The target was a bacterial thioredoxin-dependent peroxiredoxin, an enzyme that reduces peroxides, with the sequence: MLKVGDKLPEFEGINQDGETVTSSQLIGKKLVVFFYPQANTPTCTIEACNLSDNYSKLKKEGFQLLGVSGDSVKKQKNFHSKFAFPYDLIADENRDIIEKFGVWQEKKTFGKTYMGIVRTTFIFDENSVCTRVIEKVTSKTAAEQILEG

The starting binder was a nanobody of 125 residues: EVQLVESGGGLVQPGGSLTLSCAASGFPVDGRPSAWYRQAPGKKRELVAGIPTATLRYYMDSVKGRFTISRDNAKNSVYLQMNSLRAEDTAVYYCATEYSPNGDYDNRDDITILWGQGTLVTVSS

Folding the sequences together gives this model.
Amino acid sequence: MLKVGDKLPEFEGINQDGETVTSSQLIGKKLVVFFYPQANTPTCTIEACNLSDNYSKLKKEGFQLLGVSGDSVKKQKNFHSKFAFPYDLIADENRDIIEKFGVWQEKKTFGKTYMGIVRTTFIFDENSVCTRVIEKVTSKTAAEQILEG
Amino acid sequence: EVQLVESGGGLVQPGGSLTLSCAASGFPVDGRPSAWYRQAPGKKRELVAGIPTATLRYYMDSVKGRFTISRDNAKNSVYLQMNSLRAEDTAVYYCATEYSPNGDYDNRDDITILWGQGTLVTVSS
């Protein structure tokens, strides 16, 4: 998993509108990258809506926001449009970005293993250096976690 | 208060069918691993079928092709369709779901298993 002190990985992704988003476009401002397992599920919706509701505060503090999951462009568009999110959602179907951040991990439940996205939020400073990794995301207060510490 | 409530158990003849229901309250089952276990008298509890992800399904070997696990997120419920029942299927059936008191995290230290009270299935002539 990407850690504090690491540089923002170089990547090229496709957002909910089919448009290219590159890591180079994100240089020079603080950045929040939040990974969620699946678009339009209850917990992912709570987290994304909390960030949306607090977007003005996050922007005032100098943050850009980017959401990432392995969902298709169509699924990300449906999710994005349904809640009118003010930030982009990346459709990382091939898991290129997901794997570069190290959030594609083995999970085990009821004695069976499977691979999945670990819900994780990464914070980068204006020099694209990771300053925080939030591994215990609290979906109802995700923006507060970012802003307070 | 969070809970799981099983229903649909009863007495059935060999070769018969039952549908077990597991209604969740206080939390959504969508996005959470769920399973059915069973325990026969004098035996340890065993995993029968599971939904570890949105798309994956697990079945123990002796029930493959006879049992089907499903989830209806709109009804906040998990089901076990049991066909071609045999005497060896006689047990108390328990619904189980991964649950975190904090609501939503991959922190395995915070995840517990929420159990229902069980529903008895008896397969007898």
């Amino acid at each position: 998993m990407l850690k504090v002190g690491d540089k923002l990985p170089e990547f090229e992704g496709i957002n909910q509108d089919g448009e290219t988003v590159t890591s180079s476009q994100l240089i020079g401002k603080k950045l929040v990258v939040f990974f969620y397992p699946q678009a339009n599920t209850p917990t992912c919706t709570i987290e994304a809506c909390n960030l949306s509701d607090n977007y003005s505060k996050l922007k005032k503090e100098g943050f850009q926001l980017l959401g990432v999951s392995g969902d298709s462009v169509k699924k990300q568009k449906n999710f994005h449009s349904k809640f009118a999110f003010p930030y982009d959602l990346i459709a990382d179907e091939n898991r290129d970005i997901i794997e570069k951040f190290g959030v594609w991990q083995e999970k085990k439940t009821f004695g069976k293993t499977y691979m999945g996205i670990v819900r994780t939020t990464f914070i980068f400073d204006e020099n694209s250096v990771c300053t925080r990794v939030i591994e215990k995301v609290t979906s109802k207060t995700a923006a507060e976690q970012i802003l307070e510490g | 208060e969070v809970q799981l409530v099983e229903s649909g158990g009863g007495l059935v003849q060999p070769g018969g069918s039952l549908t077990l229901s597991c209604a969740a309250s206080g939390f959504p089952v969508d996005g959470r691993p769920s399973a059915w276990y069973r325990q026969a008298p004098g035996k340890k509890r065993e995993l029968v079928a599971g939904i570890p992800t949105a798309t994956l399904r697990y079945y123990m070997d002796s029930v493959k092709g006879r049992f089907t696990i499903s989830r209806d997120n709109a009804k906040n419920s998990v089901y076990l369709q049991m066909n071609s029942l045999r005497a060896e299927d006689t047990a108390v059936y328990y619904c189980a779901t991964e649950y975190s008191p904090n609501g939503d995290y991959d922190n395995r230290d915070d995840i517990t298993i929420l159990w229902g009270q069980g529903t008895l299935v008896t397969v007898s002539s």

Residues are numbered sequentially along each chain, not by an antibody scheme. All structures and effects on binding described here were computed, and none was measured in a laboratory.

The site centered on the target's Phe110, in a loop between strands bearing Thr109 on one side and Lys112 and Tyr114 on the other. Binder residues from the CDR1 and CDR3 loops and the framework surrounded this phenylalanine, while CDR2 lay against target Lys112 and Tyr114. CDR1 also reached target Pro42, and CDR3 made polar contacts with a patch that included target Lys107, Arg119 and Ser139. Each trial was compared with the working design, the best sequence found up to that point.

## Trial 1: D106N

Asp106 in CDR3 formed a salt bridge with target Lys107 and a hydrogen bond to the backbone of target Arg119. Introducing D106N left the predicted affinity essentially unchanged, and the substitution was not kept. The asparagine rested against Arg119 without either polar interaction, which suggested that these added little net stability in the starting pose.

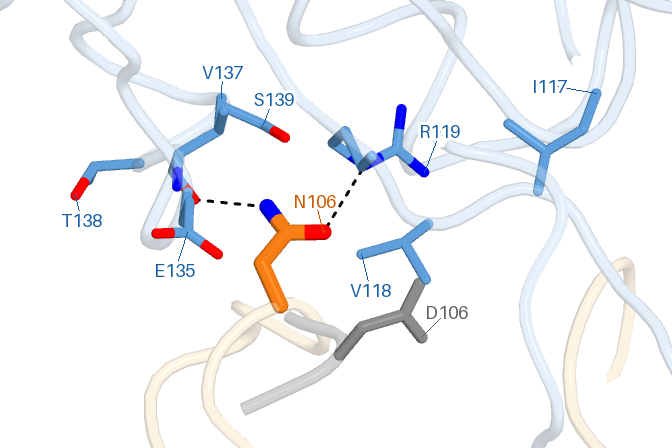
D106N, with the old side chain in gray, the new one in orange and target residues, including Arg119, Val137, Thr138 and Ser139, in blue. Here and below, any dashes link polar atoms that lie close in one sampled model; the text goes by what most predictions agree on, which may be fewer bonds.

## Trial 2: R108Y

Arg108 in CDR3 was hydrogen-bonded to the backbone of target Lys108. The R108Y variant was predicted to bind about as strongly as the working design, which stayed in place. The tyrosine found no lasting contact with the target, so the arginine's hydrogen bond appeared dispensable.

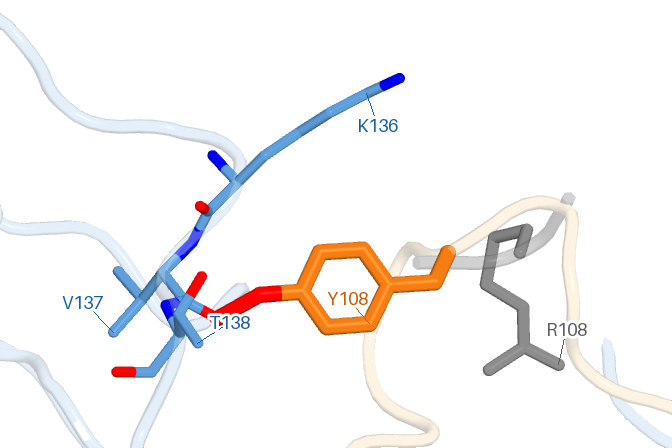
R108Y near target Lys136, Val137 and Thr138, with the old binder laid onto the new pose.

## Trial 3: T97V

T97V exchanged a hydroxyl for a methyl group at a CDR3 position that only grazed target Phe110. Its computed effect on binding was neutral, and threonine was retained. Valine, nearly identical in shape, stayed just as peripheral to the ring and probably presented the target with little that was new.

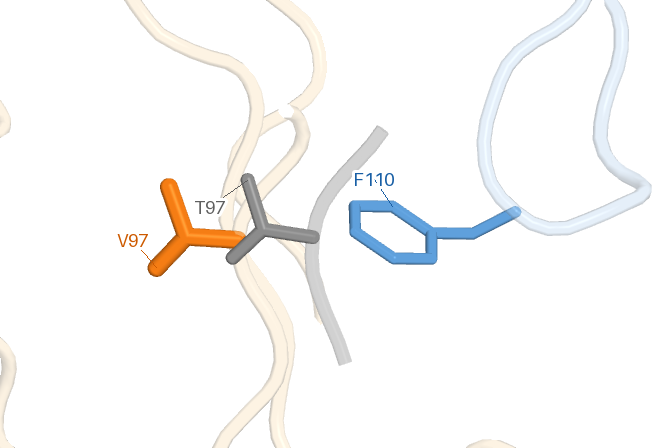
T97V beside target Phe110.

## Trial 4: P33N

Pro33 in CDR1 lay against target Thr109 and Phe110. The P33N variant was predicted to lose affinity and was discarded. It could not be placed reliably on the target, so its contacts were unknown. Proline restricts the backbone and offers a compact nonpolar surface, and losing either property could have been responsible.

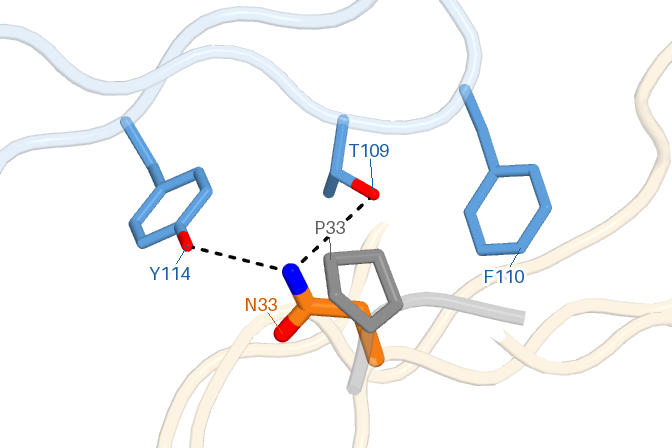
P33N with target Thr109, Phe110 and Tyr114.

## Trial 5: A96G

A96G removed the methyl group of Ala96, a CDR3 residue in contact with target Phe110. The predicted verdict was neutral, and alanine stayed. Glycine scarcely reached the ring, suggesting that this small contact could be spared where several other binder residues enclosed the same side chain.

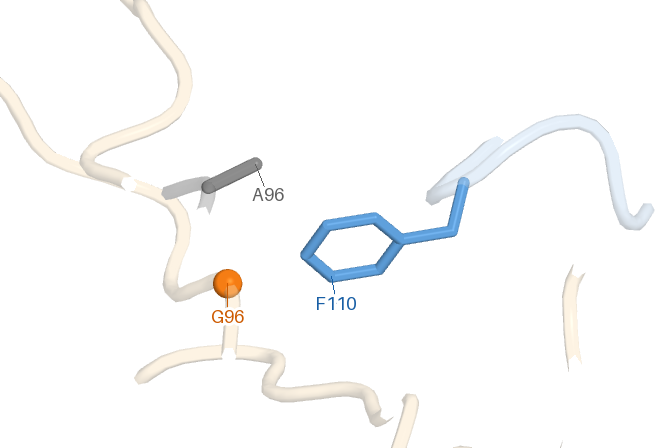
A96G beside target Phe110.

## Trial 6: A35V

Ala35 in CDR1 also touched target Phe110. With the bulkier A35V, binding was expected to be comparable, and the working design was unchanged. Valine kept the contact with the ring. Elsewhere, binder Asp30 left target Pro42, binder Asp104 lost a hydrogen bond to target Ser139, and binder Asp106 lost its salt bridge with target Lys107. Either the added nonpolar surface offset these losses, or they mattered little.

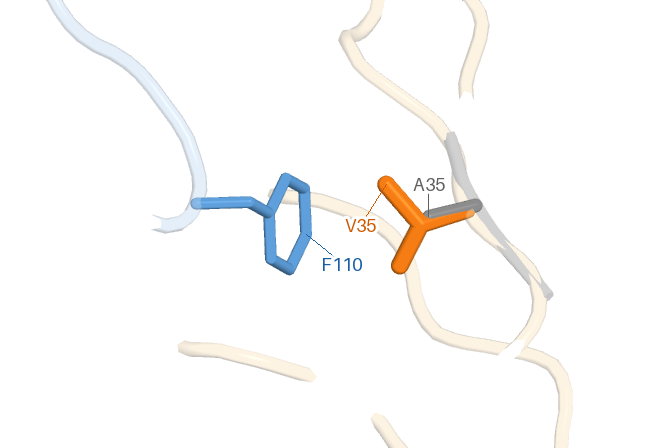
A35V beside target Phe110, with the old binder laid onto the new pose.

## Trial 7: P52S

Pro52 in CDR2 rested on target Tyr114. Introducing P52S decreased the predicted affinity, and the substitution was rejected. No dependable pose emerged to explain the loss, although a small polar serine would plausibly cover an aromatic ring less well than proline did.

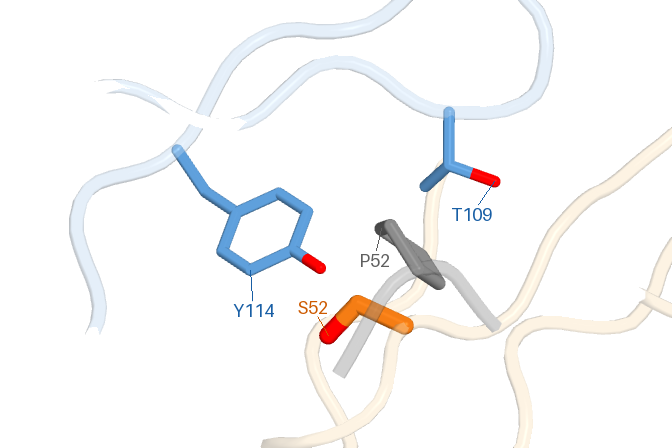
P52S near target Thr109 and Tyr114, with the variant laid onto the earlier design's pose.

## Trial 8: T55D

T55D placed a negative charge in CDR2, where Thr55 had no persistent contact with the target. The variant was predicted to bind more strongly and became the working design. Aspartate had no steady partner either, and binder Arg108 lost its hydrogen bond to the backbone of target Lys108. The contacts therefore did not explain the gain. Longer-range attraction to the target's lysines was one possibility.

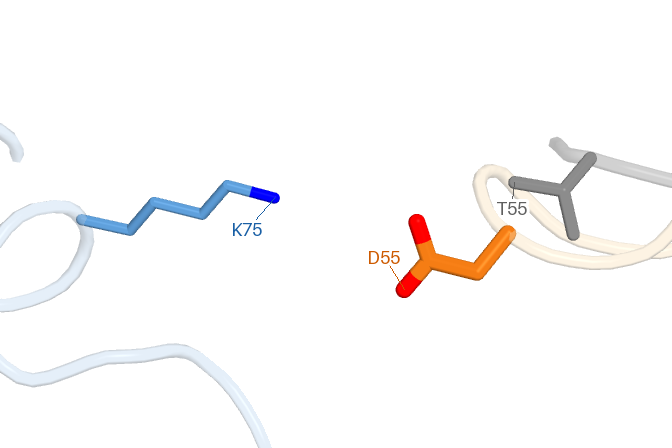
T55D with target Lys75.

## Trial 9: S34T

Ser34 in CDR1 made only glancing contact with target Phe110. The modelled effect of S34T was neutral, and it was not carried forward. Threonine remained at the edge of the ring, but the binder shifted. Its Pro52 reached target Thr109, and its Asp55 and Glu98 gained hydrogen bonds to target Gln38 and the Phe110 backbone, respectively. Meanwhile, binder Ala96 withdrew from Phe110, and binder Asp106 lost the salt bridge it had by then formed with target Arg119. These changes may have roughly cancelled.

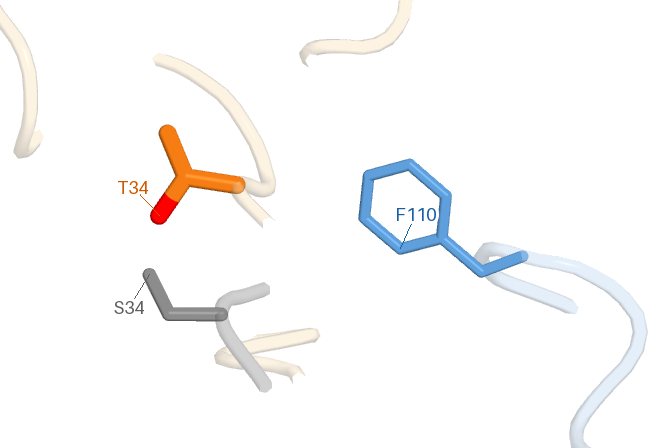
S34T beside target Phe110.

## Trial 10: D30N

Asp30 in CDR1 sat against target Pro42, and D30N replaced its carboxylate with a neutral amide. The variant was predicted to gain affinity, so D30N joined T55D in the working design. Asn30 formed a hydrogen bond to the backbone of target Asn40. The pose also moved, bringing binder Asp106 against target Val137 and Thr138 and into a hydrogen bond with the backbone of target Ser139. An amide can donate a hydrogen bond to a backbone carbonyl, as a carboxylate cannot, and this may have favored the new arrangement.

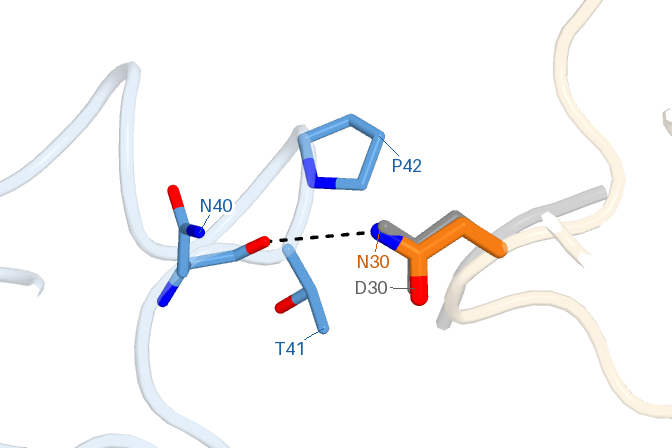
D30N with target Asn40, Thr41 and Pro42.

## Trial 11: P33V

P33V put a branched nonpolar side chain in place of the CDR1 proline that touched target Thr109 and Phe110. Binding was expected to be far poorer, and proline was kept. Valine still touched both residues, and binder Arg32 gained a hydrogen bond to target Thr43, but binder Glu98 lost its bond to target Thr109. Nonpolar contact alone thus seemed insufficient, and proline's shape or backbone constraint probably mattered.

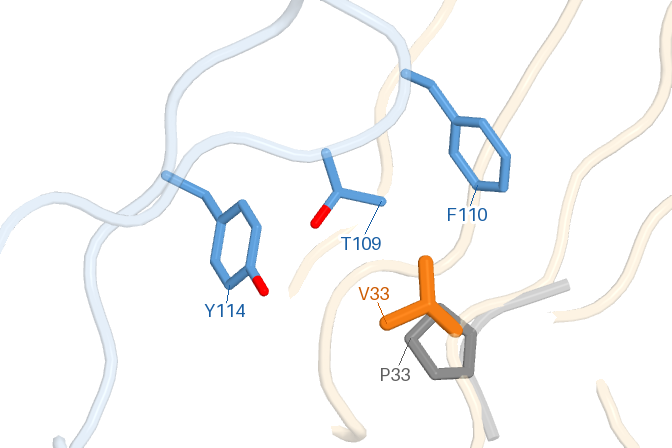
P33V with target Thr109, Phe110 and Tyr114.

## Trial 12: P52I

Binder Pro52, in contact with target Tyr114, was next changed to isoleucine. Introducing P52I left the predicted affinity about the same, and it was not adopted. Isoleucine touched both Thr109 and Tyr114 of the target. As the binder shifted, its Asp106 moved against target Arg119 and gave up its contacts with target Val137, Thr138 and the Ser139 backbone. The comparison with serine suggested that position 52 needed nonpolar surface more than it needed proline itself.

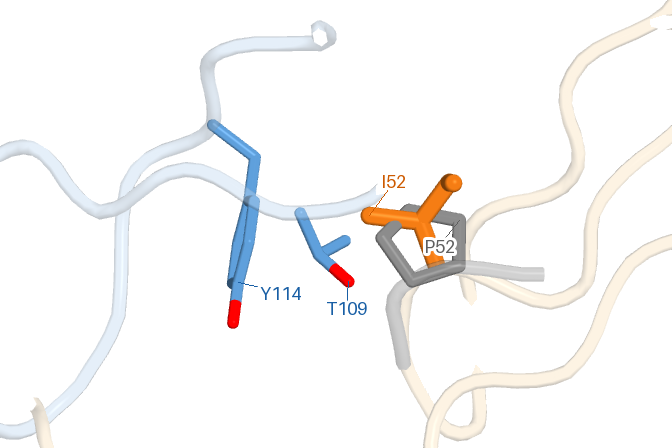
P52I with target Thr109 and Tyr114.

## Trial 13: P33L

P33L placed a longer, more flexible side chain where binder Pro33 met target Thr109 and Phe110. The variant was predicted to bind far less strongly than the working design and was set aside. Its position on the target was too uncertain for contacts to be assigned, but the result again pointed to a need for proline's compact, constrained ring.

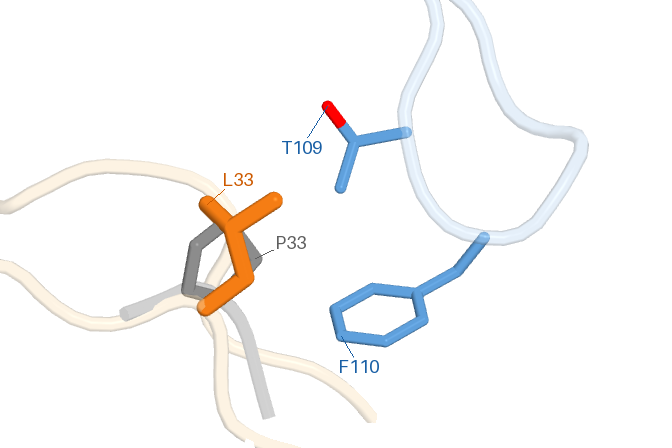
P33L with target Thr109 and Phe110.

## Trial 14: S34Y

S34Y introduced a large aromatic group at binder Ser34, on the fringe of target Phe110. The computed effect was detrimental, and serine was retained. Despite its size, tyrosine still only brushed the ring. The hydrogen bond from binder Glu98 to target Thr109 gave way to simple contact, and binder Asp106 left target Val137 and Thr138, although binder Asp104 gained hydrogen bonds to target Ser139. The added bulk may have disturbed neighboring interactions without supplying a useful one of its own.

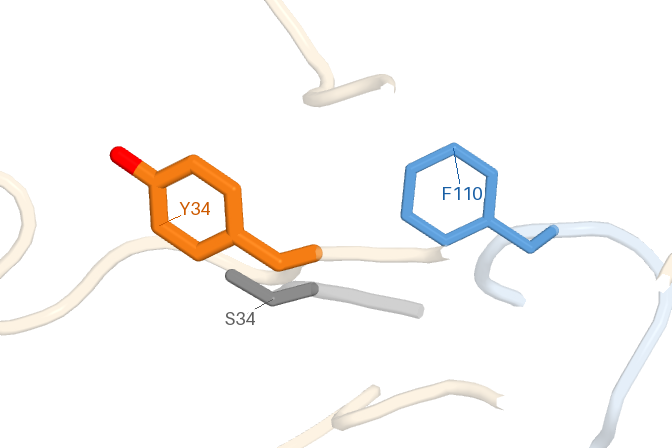
S34Y beside target Phe110.

## Trial 15: P52F

P52F placed an aromatic ring at the CDR2 position where proline lay on target Tyr114. The variant was predicted to gain a great deal of affinity, and the working design became D30N+P52F+T55D. Phe52 spanned target Thr109, Phe110, Lys112 and Tyr114. Nearby, binder Thr53 gained a hydrogen bond to target Tyr114, and binder Asp55 gained one to target Gln38. The broad, flat ring probably covered this largely nonpolar surface more fully than proline or isoleucine could, an interpretation consistent with the poorer result for serine.

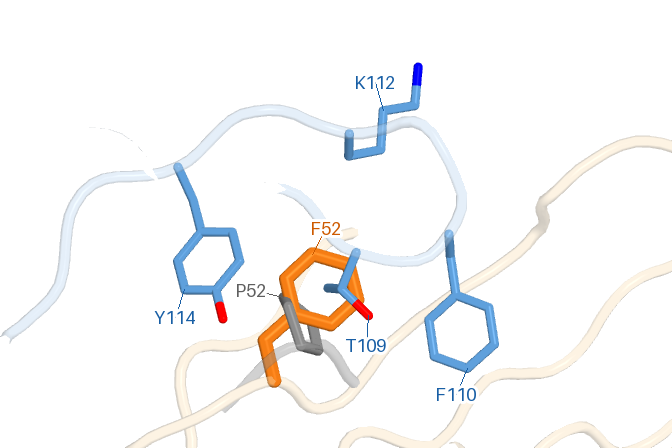
P52F with target Thr109, Phe110, Lys112 and Tyr114.

## Trial 16: Y105Q

Tyr105 in CDR3 made only marginal contact with target Thr43. The predicted verdict on Y105Q was a large loss, and tyrosine stayed. The glutamine's backbone formed a hydrogen bond to Thr43, but binder Pro33 left target Phe110, binder Glu98 lost its hydrogen bond to target Thr109, and binder Asp106 left target Thr138. Such scattered losses suggested that the tyrosine supported the shape of CDR3, a role that would require little direct contact with the target.

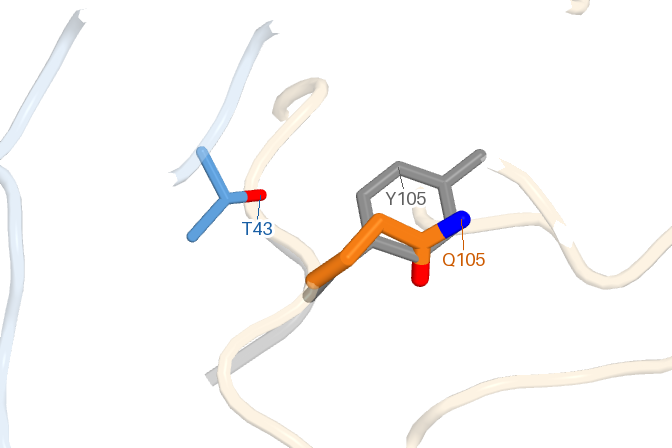
Y105Q beside target Thr43.

## Trial 17: E98H

Glu98 in CDR3 was hydrogen-bonded to target Thr109. With E98H, binding was expected to be much poorer, and the substitution was rejected. Histidine lay against target Thr109 and Phe110 without reproducing the bond. Binder Pro33 lost contact with Phe110, and binder Asp106 settled against target Arg119 while leaving target Thr138 and the Ser139 backbone. Glutamate's flexible carboxylate probably suited the threonine hydroxyl better than the shorter, more rigid histidine did.

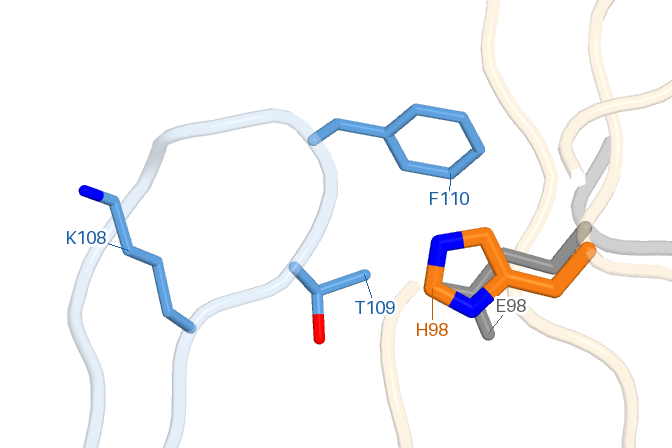
E98H with target Lys108, Thr109 and Phe110.

## Trial 18: P33L

P33L was tried again, now alongside Phe52, with binder Pro33 still touching target Thr109 and Phe110. Introducing it sharply decreased the predicted affinity, and proline remained. This time leucine could be seen contacting both residues, and binder Thr53 gained a contact with target Pro37 and a backbone hydrogen bond to target Tyr114. However, binder Ala96 left Phe110, binder Glu98 lost its bond to Thr109, and binder Asp106 lost its salt bridge with target Arg119. The improved CDR2 apparently did not relieve the need for proline's geometry in CDR1.

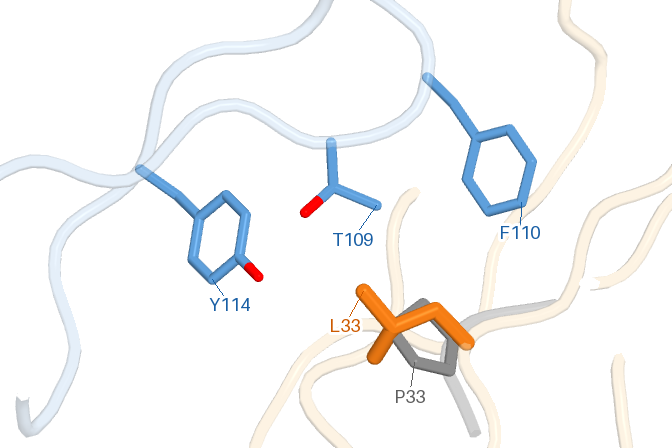
P33L with target Thr109, Phe110 and Tyr114.

## The resulting design

The best design carried D30N+P52F+T55D. It was predicted to bind far better than the starting nanobody, and its interface was modelled with confidence.

Its sequence was: EVQLVESGGGLVQPGGSLTLSCAASGFPVNGRPSAWYRQAPGKKRELVAGIFTADLRYYMDSVKGRFTISRDNAKNSVYLQMNSLRAEDTAVYYCATEYSPNGDYDNRDDITILWGQGTLVTVSS

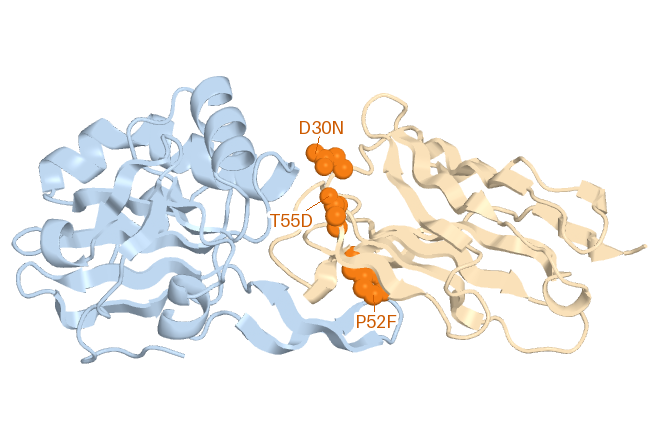
The whole final complex, with the target in pale blue, the binder in pale orange and the side chains changed by D30N+P52F+T55D as orange spheres.

The predictions favored a binder that enclosed target Phe110 and covered the adjacent strands. Binder Pro33, Ala35, Tyr37, Leu47, Phe52, Ala96 and Ile113 formed the enclosure, while Thr53, Leu56 and Tyr58 extended it over target Lys112 and Tyr114. Position 52 did best with a large aromatic side chain. Around this nonpolar center, the predictions favored a neutral amide at binder position 30 for the backbone of target Asn40, and glutamate at 98 for target Thr109. They also favored aspartate at 55, although its benefit appeared before its hydrogen bond to target Gln38 did. Binder Asp106 engaged target Arg119, Thr138 and Ser139 in the final complex, but its charge had seemed dispensable when tested in the starting design.

The changes to avoid, by the same predictions, were replacing binder Pro33, putting a small polar residue at 52 or a bulky one at 34, exchanging Glu98 for histidine, and trading the aromatic Tyr105 for glutamine even though it hardly touched the target.